Client: The target is a peptidase from a Flavobacteriales bacterium. Its site is a mostly helical surface bordered by aromatic loop residues, and the binder is a 65-residue minibinder.

Target sequence: MPAFSVKSKSRLATASSNLQRLFNVVIMEFDCTVLEGKRSETKQRENVARGVSKTLQSKHVYPLDAPSLAVDVAPYPLQWPDREVQKKALAGDAAAMNLYTKQVAMFYAFGGYVKGVADRMGIKIRWGGDWDGDWVFVDQTFDDLVHFEELEA

Starting binder: DVEKLLRFAIFILKFMKNQGMSKRKILGAAEYFARELEKYAREHGDDSKEPYDILMKFAREIYKQ

Consultant: Every structure and binding effect here is computed rather than measured. Each trial swaps binder residues in the current lead, the best design so far, and is judged against it.

Client: Binder H44, on helix 2, has no steady target contact. How's predicted binding affected by H44E?

Consultant: It isn't, really. Glutamate makes no steady contact either, which probably explains it. The starting design remains the current lead.

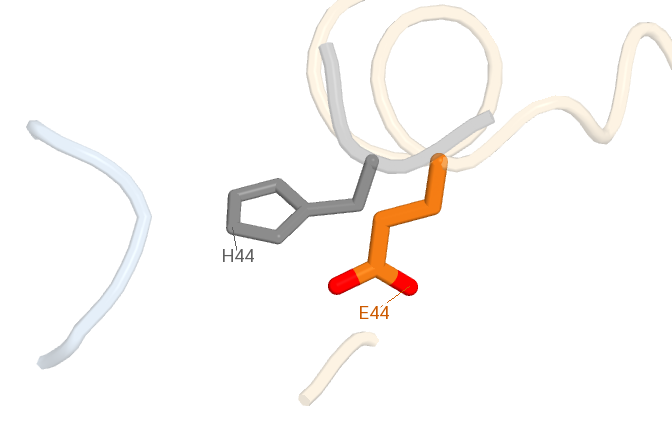
H44E, old side chain gray and new orange, with no target residue (blue in close-ups) near enough to draw. Dashes in these pictures mark polar contacts in a single prediction; a bond that most other predictions lack is treated as absent in the text.

Client: F8 on helix 1 touches target T101, Y108, W131, W135 and F137, and F15 touches target A105 and M106. K25 on helix 2 meets target E29, F30 and Y113. F8Y, F15W and K25D would impair recognition. True?

Consultant: True, predicted recognition is badly impaired, and no reliable pose emerges. Added polarity, bulk or an acid near target E29 could each contribute. All are dropped.

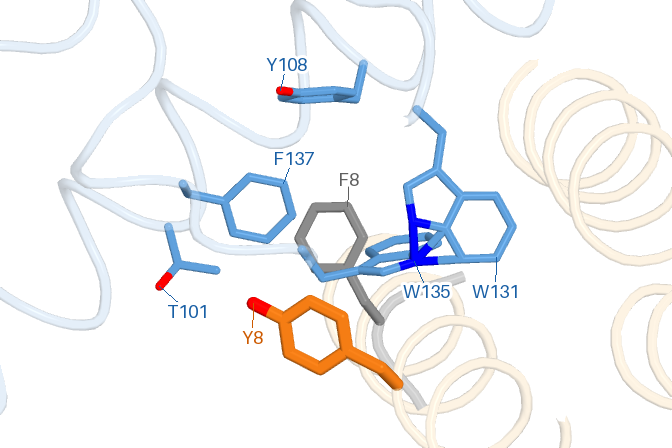
F8Y with target T101, Y108, W131, W135 and F137.

Client: Binder loop residue M21 rests on target F30 and M106. Describe the change in predicted affinity from M21L.

Consultant: It falls. Leucine keeps target F30 but loses M106, perhaps because a branched chain fits less well than flexible methionine. M21 stays.

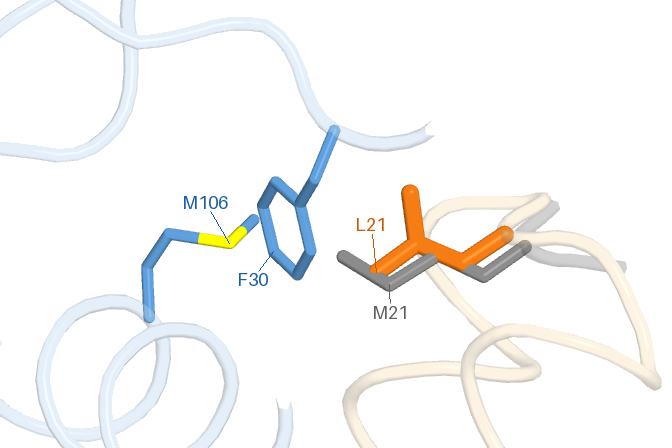
M21L with target F30 and M106.

Client: On helix 2, Y40 grazes target G133, while K39 and H44 lack steady contacts. How's predicted binding affected by K39R, Y40L and H44E?

Consultant: Positively, and all enter the current lead. R39 and L40 only brush target G133, so the contacts explain little. H44E alone is neutral, which points toward the other swaps without separating them.

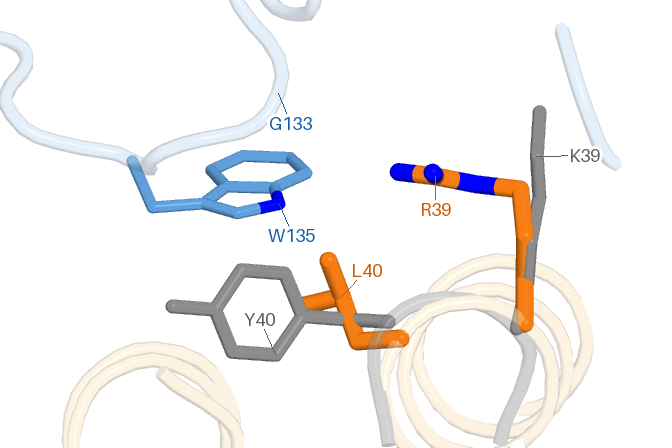
Y40L and K39R with target G133 and W135.

Client: M21 still touches target F30 and M106. In this background, M21L would impair recognition. True?

Consultant: True, and the predicted loss is large. Leucine keeps both partners here, and binder F11 gains target A105, so the contacts don't account for it. Methionine is kept.

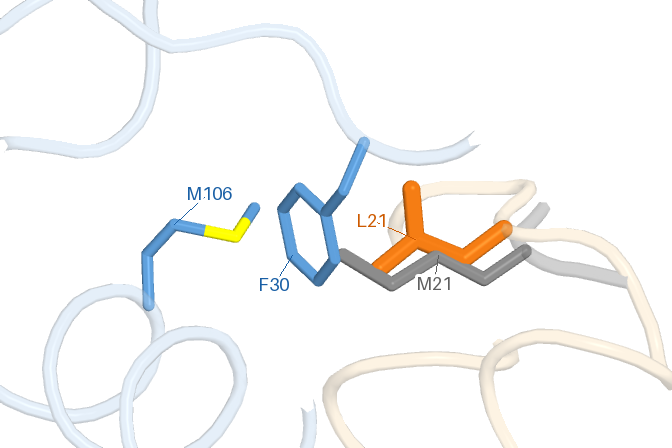
M21L beside target F30 and M106.

Client: F11 on helix 1 touches target T101 and K102. On helix 2, Y32 and F33 both meet target G112 and W135, with Y32 also touching target K115 and hydrogen-bonding to D130. Describe predicted affinity after F11H, Y32F and F33A.

Consultant: It falls sharply, leaving no dependable pose. Losing nonpolar surface and a hydrogen-bonding hydroxyl together is a plausible cause. None is retained.

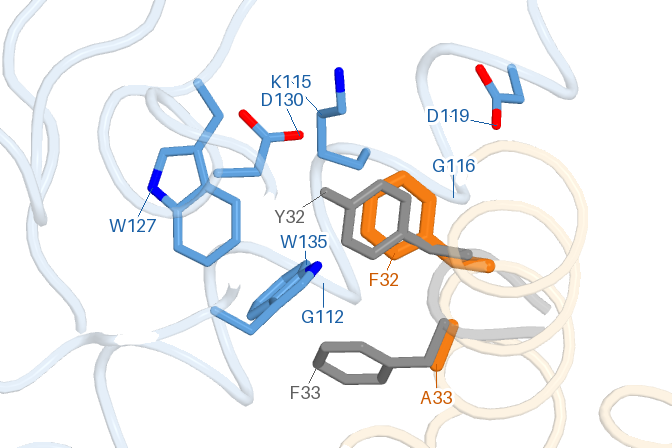
Y32F and F33A, laid onto the earlier pose, with target G112, K115, D130 and W135.

Client: F33 lies against target G112 and W135. How's predicted binding affected by F33Y?

Consultant: Positively, so Y33 joins the current lead. The ring keeps its packing and the hydroxyl hydrogen-bonds to the backbone of target Y108, which likely repays the cost of bringing a polar group into the interface. Binder F11 also gains target A105.

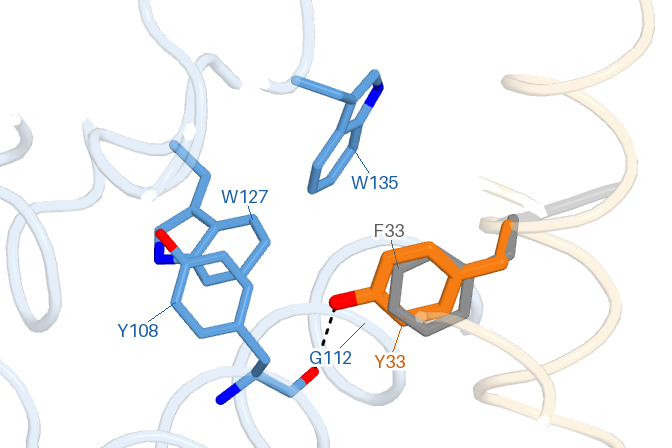
F33Y with target Y108, G112, W127 and W135.

Client: Along helix 2, A29 touches target G112, E31 grazes target R120, and E36 rests on target W135. A29V, E31D and E36V would impair recognition. True?

Consultant: Not true; predicted recognition stays steady. V29 meets target Y113, V36 meets target W131, and D31 has no steady partner. Other contacts come and go, possibly cancelling out. The current lead is unchanged.

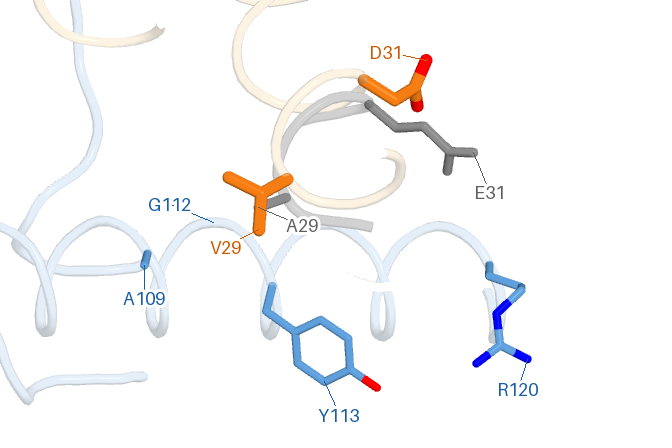
A29V and E31D with target A109, G112, Y113 and R120.

Client: On helix 2, G28 skims target G112, Y113, G116 and R120, Y33 bonds to target Y108, and R35 forms a salt bridge with target D119. Describe predicted affinity after G28K, Y33L and R35K.

Consultant: It falls steeply, so the set is discarded. K28 reaches target Y113 and V117 but brings positive charge near R120. L33 shifts to target W131 without the backbone bond, while K35 keeps the bridge. Repulsion and the missing ring are both suspects.

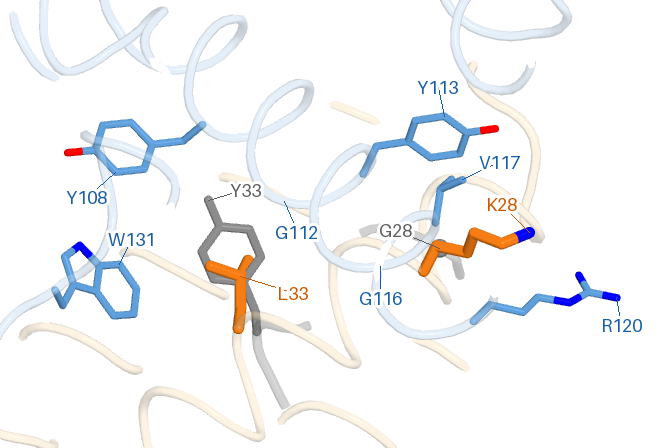
G28K and Y33L with target Y108, Y113, V117, R120 and W131.

Client: On helix 1, F11 touches target T101, K102 and A105, and I12 touches target A105, Y108 and A109. E36 lies on target W135. How's predicted binding affected by F11L, I12V and E36Q?

Consultant: Negatively, and none carries forward. L11 keeps only target T101, V12 loses target A105, and Q36 stays on target W135. The smaller side chains probably cover the target helix less fully, though no swap is isolated.

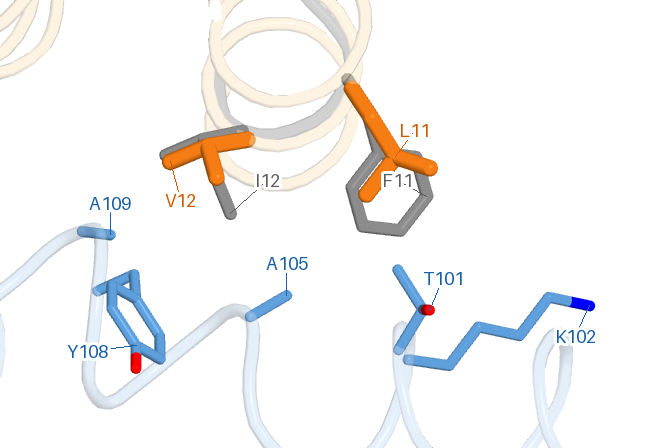
I12V and F11L with target T101, K102, A105, Y108 and A109.

Client: Y33 bonds to target Y108 and sits against G112 and W135. Y33D would impair recognition. True?

Consultant: True, severely so in the prediction, with no trustworthy pose. Aspartate is probably too short to replace the ring, and charge is costly in nonpolar surroundings. Y33 stays.

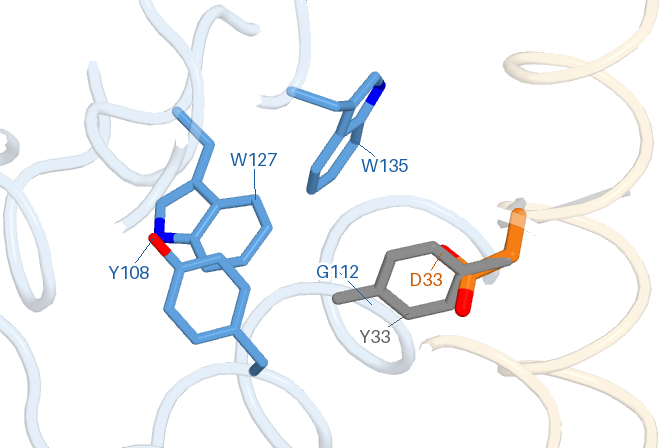
Y33D, laid onto the earlier pose, with target Y108, G112, W127 and W135.

Client: Y32 nestles against target G112, K115, W127 and W135. Describe the change in predicted affinity from Y32S.

Consultant: It falls. Serine keeps target K115 and hydrogen-bonds to the G112 backbone, but loses the tryptophans. That bond apparently cannot replace aromatic packing, so Y32 remains.

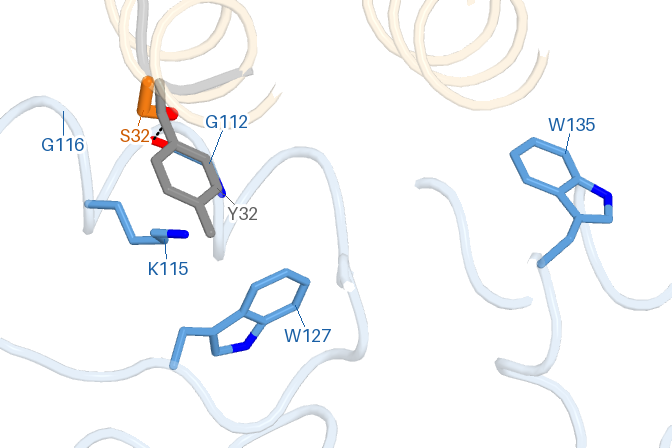
Y32S with target G112, K115, W127 and W135.

Client: L5, early in helix 1, touches target W135. How's predicted binding affected by L5I?

Consultant: Negatively, so L5 is kept. Isoleucine also touches target W135, leaving the loss unexplained by contacts. Branching nearer the backbone may suit this helix less well.

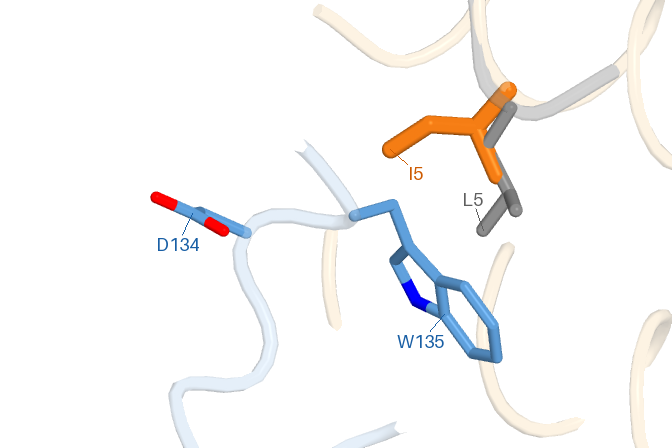
L5I with target D134 and W135.

Client: G28 only skims target G112, Y113, G116 and R120. G28I would impair recognition. True?

Consultant: Not true; predicted recognition improves, and I28 enters the current lead. It settles against target Y113, G116, V117 and R120, likely filling space that glycine leaves empty without adding charge. The gain comes despite binder R24 now lying near like-charged target R120.

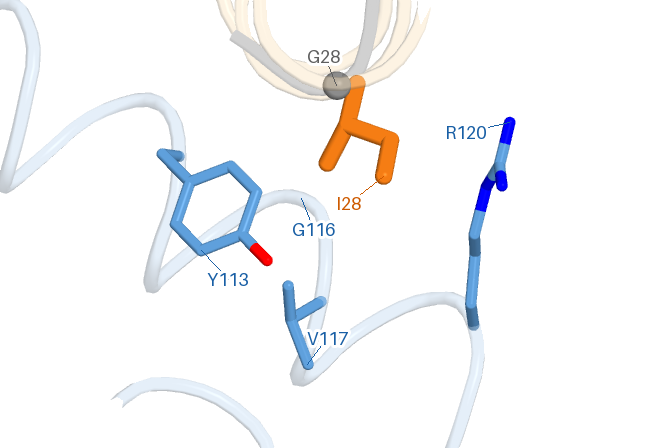
G28I with target Y113, G116, V117 and R120.

Client: Besides their packing, binder K25, Y32 and Y33 hydrogen-bond to target E29, D130 and Y108, respectively. Describe predicted affinity after K25Y, Y32I and Y33M.

Consultant: It plunges, and the binder cannot be placed reliably. Removing the neighboring tyrosines plausibly undoes their packing and bonds, though K25Y may contribute. The current lead stands.

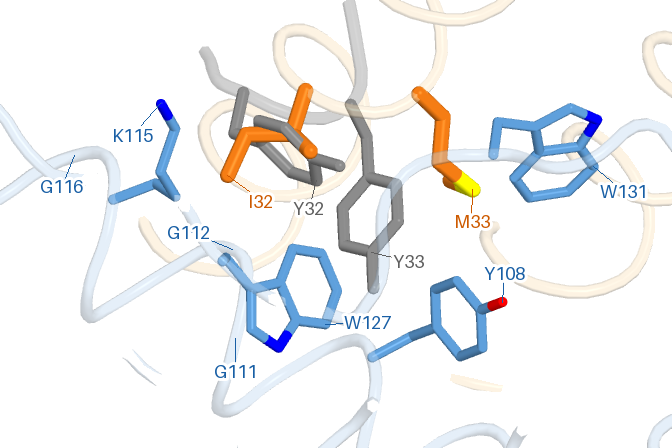
Y32I and Y33M with target Y108, G112, K115, W127 and W131.

Client: F15 covers target A105, M106 and A109. How's predicted binding affected by F15L?

Consultant: Negatively. Leucine loses target A109, and binder I12 loses target A105. Those small alanines probably leave room that a broad ring fills better. F15 stays.

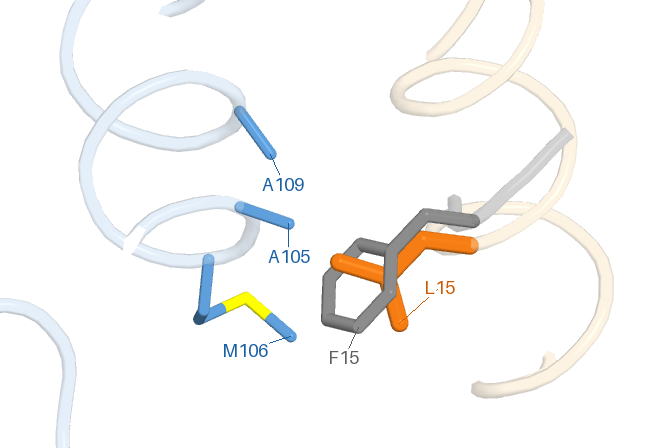
F15L with target A105, M106 and A109.

Client: F8 now touches target Y108 and F137. On helix 2, R24 forms a salt bridge with target E29, and E36 hydrogen-bonds to target W135. F8V, R24N and E36W would impair recognition. True?

Consultant: True, predicted recognition suffers greatly, so all are dropped. V8 touches target W131, W135 and F137 but loses Y108. N24 gives up the bridge, and W36 lies on target D130 and W131 without the hydrogen bond. Binder F11 and I12 also lose target A105, suggesting a wider shift that no single swap can be blamed for.

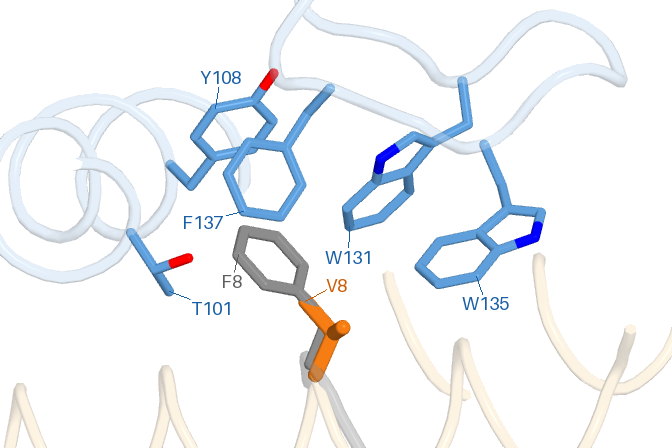
F8V with target T101, Y108, W131, W135 and F137.

Client: K25 lies along target E29, F30 and Y113, hydrogen-bonding to the E29 backbone. Describe the change in predicted affinity from K25V.

Consultant: It holds steady. Valine keeps target E29 and Y113 without the bond or F30, suggesting that lysine's charge is dispensable. With no gain, K25 remains.

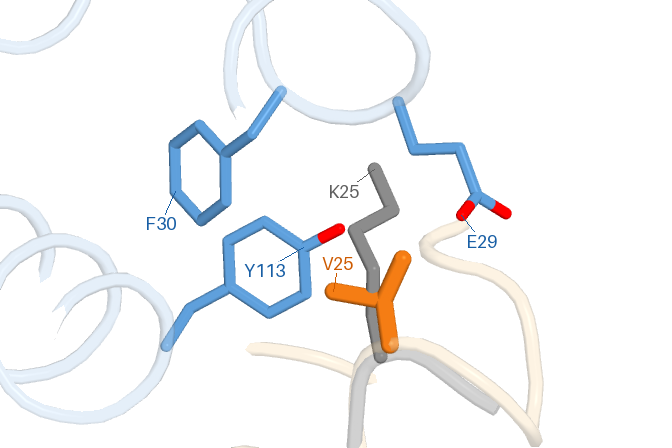
K25V with target E29, F30 and Y113.

Client: Q19 on helix 1 rests against target M106. How's predicted binding affected by Q19N?

Consultant: It isn't, really. The shorter asparagine only grazes target M106, so that contact probably contributes little. Q19 stays.

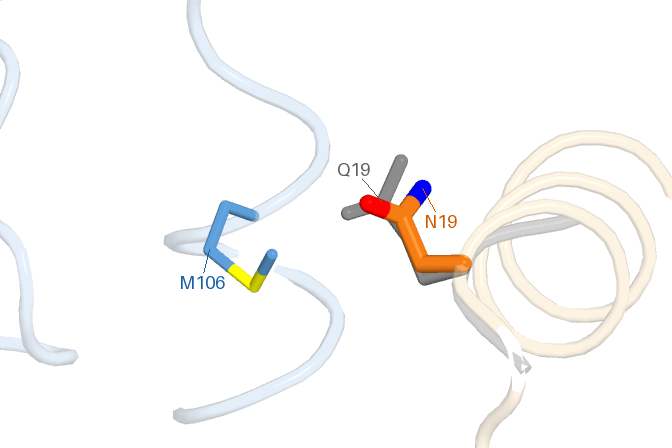
Q19N with target M106.

Client: Which design is best overall?

Consultant: The one carrying G28I, F33Y, K39R, Y40L and H44E. It is predicted to bind far better than the start, with a confidently modelled interface.

Final binder: DVEKLLRFAIFILKFMKNQGMSKRKILIAAEYYARELERLAREEGDDSKEPYDILMKFAREIYKQ

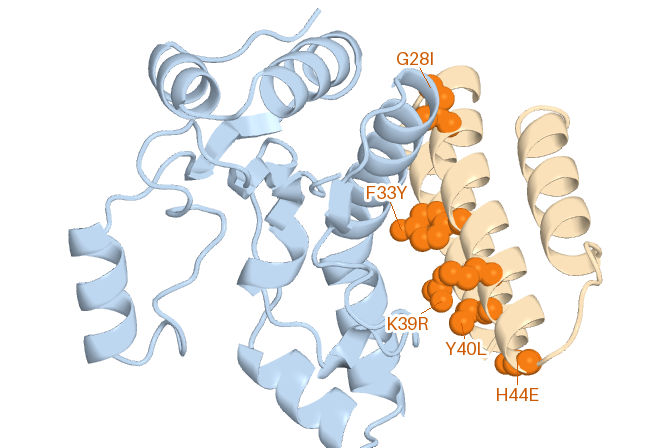
The final complex, target pale blue and binder pale orange, with side chains that differ from the start as orange spheres.

Client: What does this target want from a binder?

Consultant: The predictions favor large nonpolar side chains over the alanines and glycines of the target helix. On binder helix 2, that means isoleucine at 28, tyrosine at 32 against the target tryptophans, and tyrosine at 33 reaching the backbone of target Y108. Elsewhere on the binder they favor L5, F15 and a flexible M21. Support for F8, F11, I12, R39 and L40 comes only from combined swaps, and the salt bridges from R24 and R35 are never tested alone.

Binder positions 19, 25 and 44 tolerate the single swaps tried. The predictions argue against shrinking the interface rings, putting an acid at 33, or possibly placing a positive charge at 28, beside target R120. Even conservative swaps at binder positions 5 and 21 cost predicted affinity, so side-chain shape appears to matter along with hydrophobicity.